# Tuning a minibinder against the thioesterase THEM4

The target is the acyl-coenzyme A thioesterase THEM4 from an Omnitrophica bacterium, and the starting design is a helical minibinder of 79 residues. It begins without a well-defined position on the target, so there is no trustworthy interface to inspect yet.

Target sequence: MKKLELKDDGFCFVCGKKNRFGLKIDFTLEKPDKISCEFTPQKQHQGYANIVHGGIIGLILDEAMVQLLWKQGKLAVTADFQMRLREAAYTGEKLNFCARITKRKKRLIHTEATCCNMRGGIIAHAQAKCVLV

Starting binder sequence: DDDDEEDKNFEARILHDALTFVLKKLKKKGMKEAPRLLNILENIEKEGEKRGKKYFRKKINKHAKSIKRKMSEFLDANQ

Structure prediction before any mutation:
Amino acid sequence: MKKLELKDDGFCFVCGKKNRFGLKIDFTLEKPDKISCEFTPQKQHQGYANIVHGGIIGLILDEAMVQLLWKQGKLAVTADFQMRLREAAYTGEKLNFCARITKRKKRLIHTEATCCNMRGGIIAHAQAKCVLV
Amino acid sequence: DDDDEEDKNFEARILHDALTFVLKKLKKKGMKEAPRLLNILENIEKEGEKRGKKYFRKKINKHAKSIKRKMSEFLDANQ
């Protein structure tokens, strides 16, 4: 089987510090298997007027789950990603993201992630299957 | 069936974790009720480990609306 070469060059759209068009999100490892971040979307992240594009939320959810594995020294690619959008998020609103590992089965790692607002509203939740490289 | 129960338990876990996470942030912002609400969530998790996922889900769903209301009241008062 061919081995993927995964490198961080600072241009990740979500966390890359060199990407001037990126979100530049910092992820915090809360526990060995749990990670979090905050992000306040602005006008440039909207879909419909004043409503955050669901794809932006999805990008951050996916990255949170990958970042969790990366910070454990694990290189993985997302093989399956499923997200449910529950409530609208509005531009200017602080959002909280959290991800955790739920199951490990050899090279297959199951993760989940959630986006919520400061009032306890669940904006979205996601599940992914990640494959170690 | 088992998949439907797994989905309900998953959503309850998500809700518990989200409320816990946000309450910890609101505690740092001076929400005086946050320690009490966090203790409620911690006790539900401990009892859920003993009594099962359905118990955990029932207790989270029972308390969630009240906890969210108190969080909103704090945020509205501190705008």
């Amino acid at each position: 089987m061919k081995k993927l070469e995964l490198k961080d060059d600072g241009f990740c759209f979500v966390c890359g510090k060199k990407n001037r068009f990126g979100l530049k999100i910092d992820f915090t490892l809360e526990k060995p298997d749990k990670i979090s971040c905050e992000f306040t979307p602005q006008k440039q992240h909207q879909g419909y007027a004043n409503i955050v594009h669901g794809g932006i939320i999805g990008l951050i959810l996916d990255e949170a789950m990958v970042q969790l594995l990366w910070k454990q020294g694990k290189l993985a690619v997302t093989a399956d990603f499923q997200m449910r959008l529950r409530e609208a998020a509005y531009t200017g609103e602080k959002l909280n993201f959290c991800a955790r590992i739920t199951k490990r089965k050899k090279r297959l790692i199951h993760t989940e992630a959630t986006c919520c607002n400061m009032r306890g509203g669940i904006i979205a939740h996601a599940q992914a299957k990640c494959v170690l490289v | 069936d088992d998949d439907d129960e797994e989905d309900k338990n998953f959503e309850a876990r998500i809700l518990h974790d989200a409320l816990t996470f946000v309450l910890k942030k609101l505690k740092k912002k001076g929400m005086k009720e946050a320690p009490r609400l966090l203790n409620i969530l911690e006790n539900i998790e401990k009892e859920g480990e003993k009594r099962g996922k359905k118990y955990f889900r029932k207790k989270i769903n029972k308390h969630a609306k009240s906890i969210k209301r108190k969080m909103s009241e704090f945020l509205d008062a501190n705008q």

All structures here are predicted, and every change in binding is a computational model's assessment of those structures rather than a measurement. Each mutant is built on the best design so far, called the reference, and compared with it. Mutations always refer to the binder.

## K68R

K68R, in helix 3, ranks about level with the starting design. The mutant does adopt a pose, in which the arginine hydrogen-bonds to the backbone of target R119 and rests against G120. Arginine keeps lysine's positive charge and offers more hydrogen-bond donors, but these contacts bring no clear predicted gain. The starting design remains the reference.

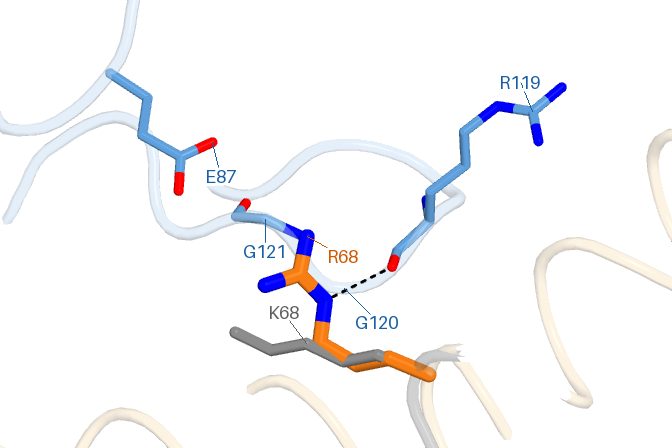
K68R beside target E87, R119, G120 and G121, with the old side chain in gray, the new one in orange and the target's residues in blue. Throughout, dashed lines are the polar contacts of just the one model drawn; the description keeps to bonds found in a majority of the models.

## S72D

S72D is predicted to be damaging. It replaces a small neutral side chain in helix 3 with a negatively charged one. Neither version has a reliable pose, so contacts cannot explain the drop, and serine stays.

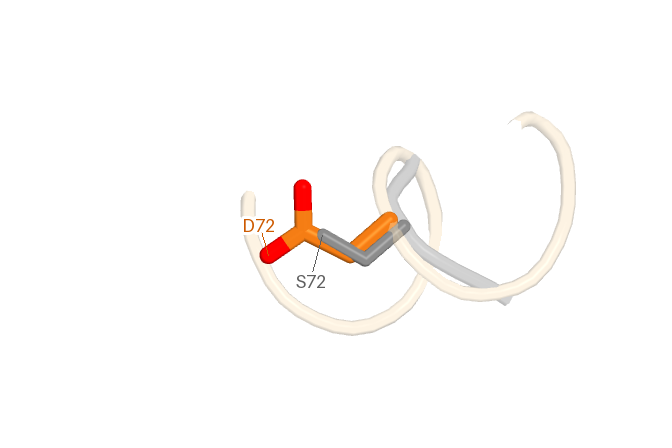
S72D, with the old binder laid onto the new pose and no target residue near enough to be drawn.

## D17H + K68R

Combining D17H in helix 1 with K68R gives a mutant that ranks lower. The pose seen with K68R alone is no longer dependable. Since that mutation was neutral by itself, suspicion falls on the histidine or on the pairing, though there are no contacts to suggest a mechanism. Neither mutation is kept.

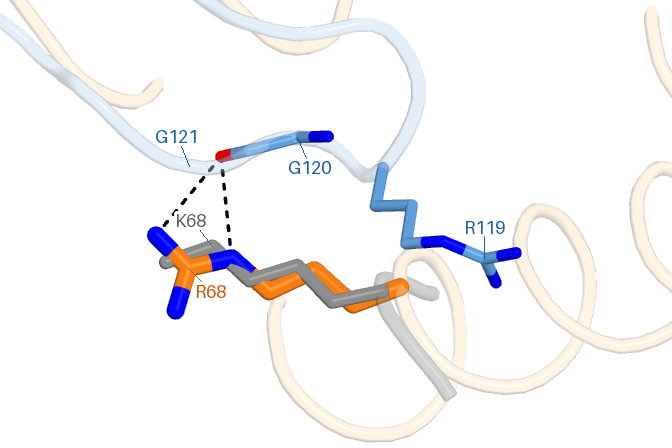
K68R in the double mutant, with target R119, G120 and G121.

## Q79D

Q79D leaves the ranking essentially unchanged. It adds a negative charge at the binder's last residue, in a loop, and the binder's placement stays uncertain. The reference is still the starting design.

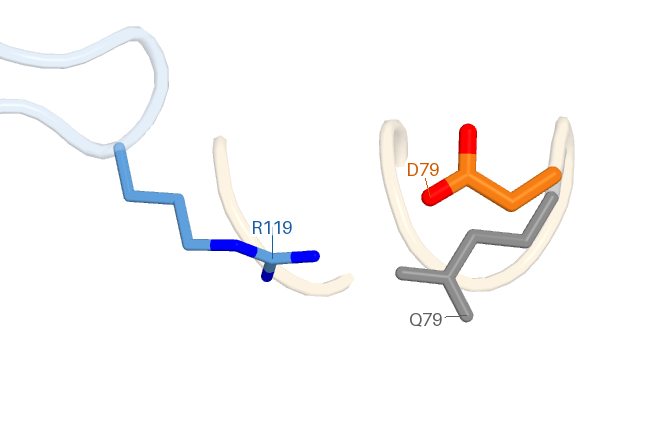
Q79D with target R119.

## E11W

With E11W in helix 1, the design ranks far higher. The binder now has a defined pose, with the tryptophan lying against target R84, R86, I122 and H125.

A glutamate might seem the natural partner for a patch containing arginines. However, arginine also has a hydrocarbon stem and a flat guanidinium group, both of which can pack against an aromatic ring. Isoleucine and histidine offer further surface, so the broad indole plausibly anchors the helix by covering the whole patch. This mutant becomes the reference.

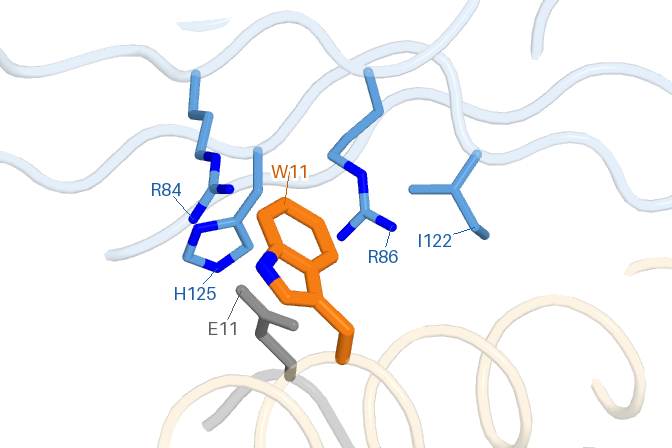
E11W with target R84, R86, I122 and H125.

## M71F

M71F, in helix 3, ranks below the new reference. The methionine packs against target R119, and the phenylalanine reaches both R119 and G120. Elsewhere, though, binder K25 loses its hydrogen bond to target N96. The rigid ring may shift the binder enough to disturb helix 1, so a contact gained locally need not help the interface as a whole. M71 is retained.

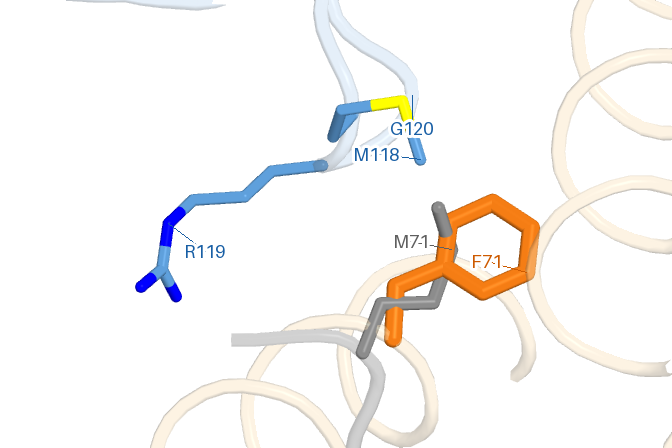
M71F with target M118, R119 and G120.

## W11Q + M71Y

The pair W11Q + M71Y is predicted to be severely damaging. The binder no longer settles reliably on the target, leaving neither the tryptophan's patch nor the methionine's contact with R119 defined. Glutamine is smaller and more polar than tryptophan, and probably cannot replace it as an anchor. A ring at position 71 has also fared poorly once, so both mutations may contribute. Both are discarded.

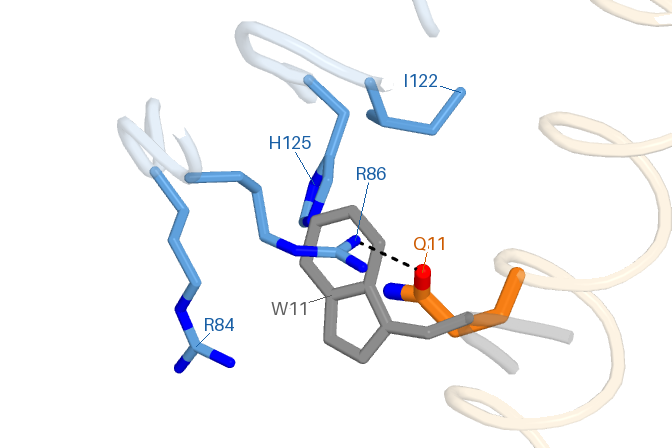
W11Q with target R84, R86, I122 and H125.

## K68Y + S72W

K68Y + S72W ranks far lower. In the reference, K68 rests against target G120, and S72 hydrogen-bonds to target R119. With large aromatic side chains at both positions, the pose becomes uncertain. They sit about a turn apart on helix 3 and may crowd the target's loop, although their effects cannot be separated. The reference stands.

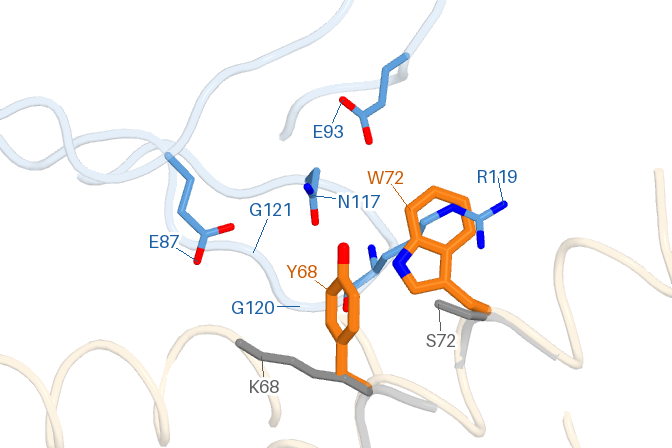
K68Y + S72W laid onto the earlier design's pose, near target E87, E93, N117, R119, G120 and G121.

## V22I + K25A

A steep fall in rank follows V22I + K25A, both in helix 1. The isoleucine keeps valine's contact with target M118 and also reaches C116. The alanine makes no lasting contact, whereas K25 forms a salt bridge with target E38 and both hydrogen-bonds to and packs against N96.

Losing the lysine is the likelier cause, since a methyl group supplies neither its reach nor its charge. Crowding by the isoleucine cannot be excluded, and neither mutation goes forward.

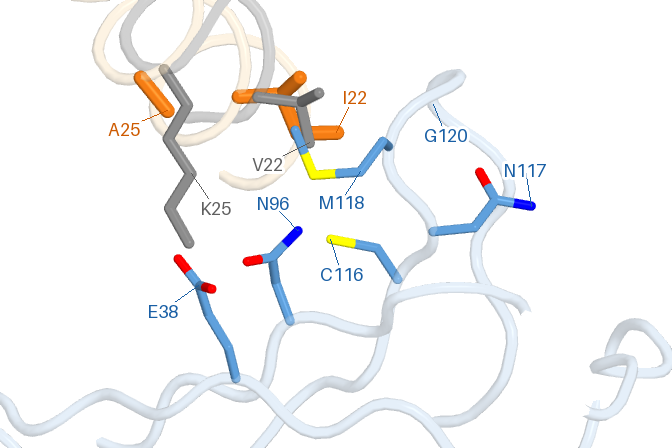
V22I + K25A with target E38, N96, C116, N117, M118 and G120.

## F10M + L75Y

F10M + L75Y is predicted to be advantageous. In helix 1, F10 lies against target H125, while its methionine replacement only grazes R84 and Q127. In helix 3, L75 contacts target M118 and R119, and the tyrosine contacts M118. Binder R13 also moves away from the like charge of target R100, but gives up a salt bridge with E112.

These contacts do not readily explain the gain. Aromatic rings often pack well against methionine, which may favor Y75, but neither mutation is tested alone. Both enter the reference.

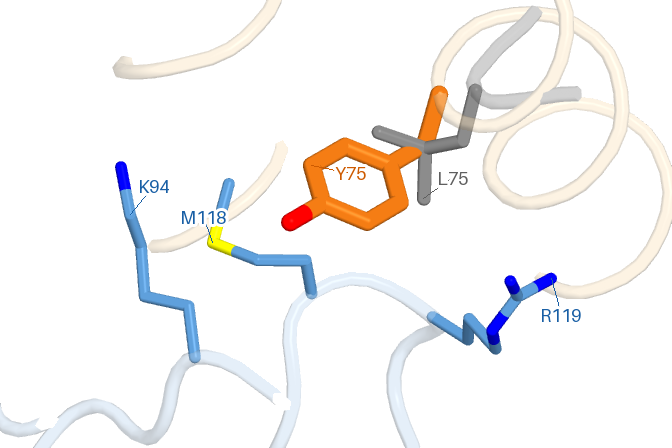
L75Y with target K94, M118 and R119.

## W11F + K68L

W11F + K68L ranks much lower than the updated reference. W11 had covered target R84, R86 and H125, and K68 had touched G120, but the mutant has no dependable pose. Phenylalanine is aromatic yet smaller than tryptophan, so it may cover too little of the patch. Leucine removes a charge from helix 3 at the same time and could share the blame. W11 and K68 stay.

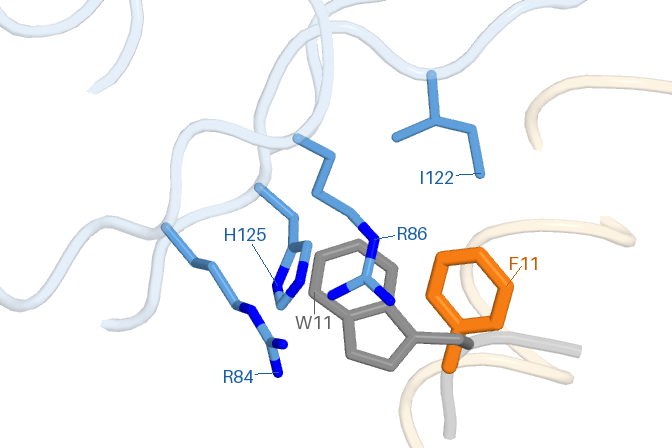
W11F with target R84, R86, I122 and H125.

## F21Y

F21Y, in helix 1, is predicted to be tolerated, with no clear change in rank. The phenylalanine packs against target S36, N96 and C98. Tyrosine keeps the contacts with N96 and C98 and hydrogen-bonds to S36. Its hydroxyl must give up water to make that bond, which may be why there is little net benefit. The reference keeps F21.

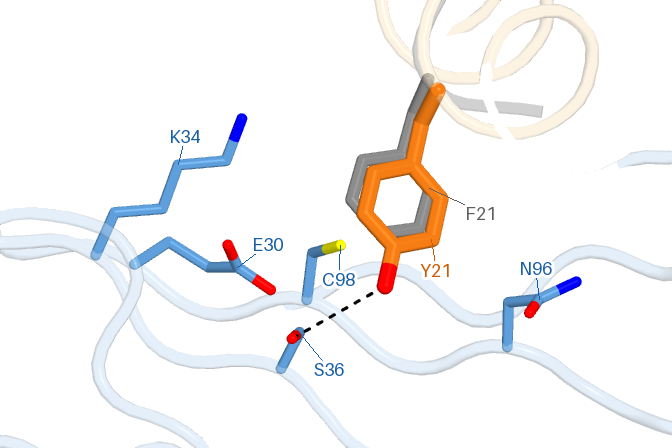
F21Y with target E30, K34, S36, N96 and C98.

## I14S

The single mutation I14S lowers the ranking. In helix 1, the isoleucine packs against target I122 and H125, on the same patch as the nearby tryptophan. Serine hydrogen-bonds to T114 and H125 and touches T114, but loses I122. Binder M10 now reaches H125, while binder R13 again approaches the positive charge of target R100.

The new hydrogen bonds apparently do not make up for the lost nonpolar bulk, and I14 is kept.

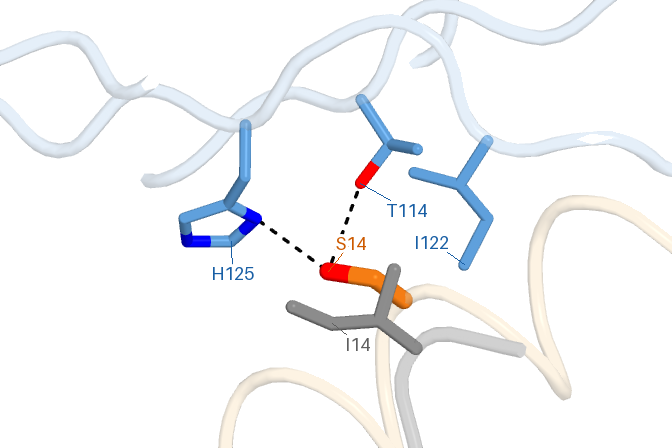
I14S with target T114, I122 and H125.

## I14E + S72A

I14E + S72A is predicted to be damaging. The glutamate hydrogen-bonds to target T114 and packs against H125, but it loses I122 and brings a negative charge close to target E112. Binder L15 also loses I122, while M10 gains H125. At position 72, alanine rests against target R119 much as serine does in this reference.

Although S72A may play a part, both polar replacements of I14 give up contact with I122 and rank lower, suggesting a need for a hydrophobic side chain. The reference is unchanged.

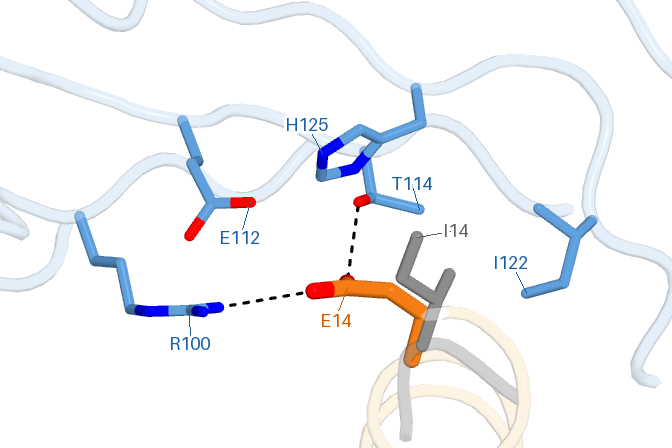
I14E with target R100, E112, T114, I122 and H125.

## L26H

L26H, in helix 1, ranks higher. Leucine simply packs against target M118, whereas histidine keeps that contact and adds a hydrogen bond to the M118 backbone. Elsewhere, binder K25 gains contact with M118 and M10 with H125, while L15 loses I122.

Unlike serine at position 14, this polar residue adds its hydrogen bond while preserving the original packing, which may account for the gain. L26H joins the reference.

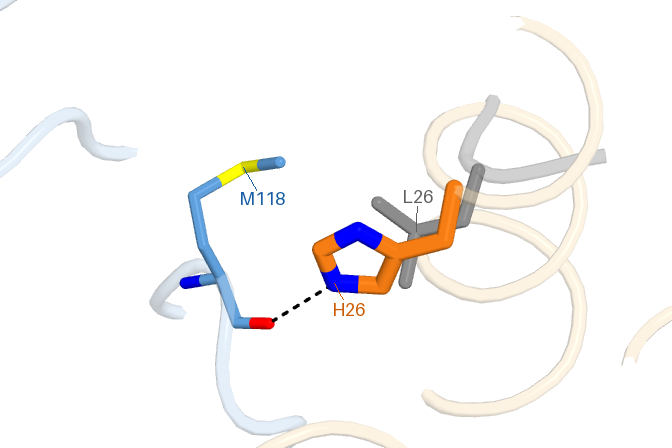
L26H with target M118.

## D17E + F21L

The helix 1 pair D17E + F21L is predicted to be advantageous. D17 only brushes target R100, and the longer glutamate has no persistent partner on the target. Leucine at position 21 retains contact with N96 but gives up S36 and C98. Binder K29 also ceases to sit near the like charge of target K94.

Relief of that repulsion may help, as may the greater helix-forming tendency of glutamate over aspartate. The contacts do not settle which mutation matters, and both are carried forward.

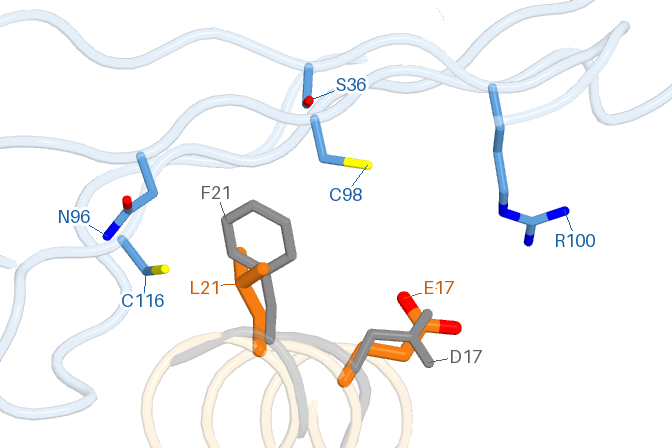
D17E + F21L with target S36, N96, C98, R100 and C116.

## The resulting design

The best design overall carries F10M + E11W + D17E + F21L + L26H + L75Y. It ranks far higher than the start and has a confidently predicted interface.

Final binder sequence: DDDDEEDKNMWARILHEALTLVLKKHKKKGMKEAPRLLNILENIEKEGEKRGKKYFRKKINKHAKSIKRKMSEFYDANQ

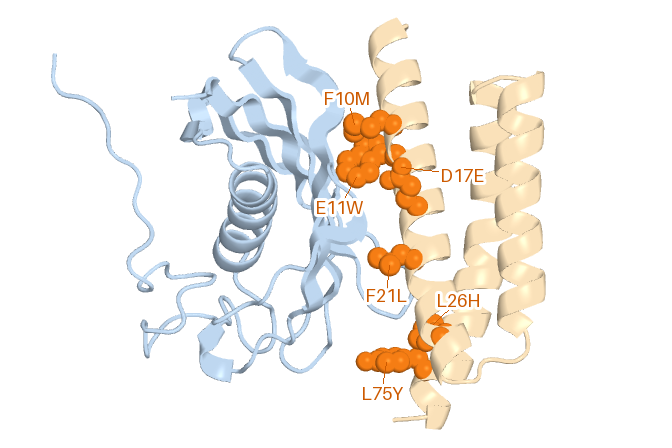
The whole final complex, with the target in pale blue, the binder in pale orange and the side chains that differ from the start as orange spheres.

## What this target wants from a binder

The predictions favor a helix laid across the target's strands and adjoining loops, anchored by a large aromatic side chain. Binder W11 fills that role against target R84, R86, I122 and H125. Next to it, they favor a hydrophobic residue such as I14, which meets T114, I122 and H125. In the final model, binder M10 also touches H125, and binder D7 and R13 form salt bridges with target R84 and E112, respectively.

Farther along helix 1, a long, positively charged side chain appears important at position 25, where lysine engages target E38 and N96. Position 21 is more permissive, accommodating leucine, phenylalanine or tyrosine. Target M118 is a second center of packing, contacted by binder V22, K25, H26 and Y75. Here the predictions favor histidine at position 26, which both packs and bonds to the backbone. Helix 3 completes the interface, with K68 against target G120 and D76 paired with target R119.

The predictions disfavor small polar or acidic residues at position 14 and phenylalanine at position 71. Evidence from paired mutations also cautions against shrinking W11, truncating K25, or placing bulky rings at both 68 and 72. Against this target, a new hydrogen bond looks most useful when the existing packing survives alongside it.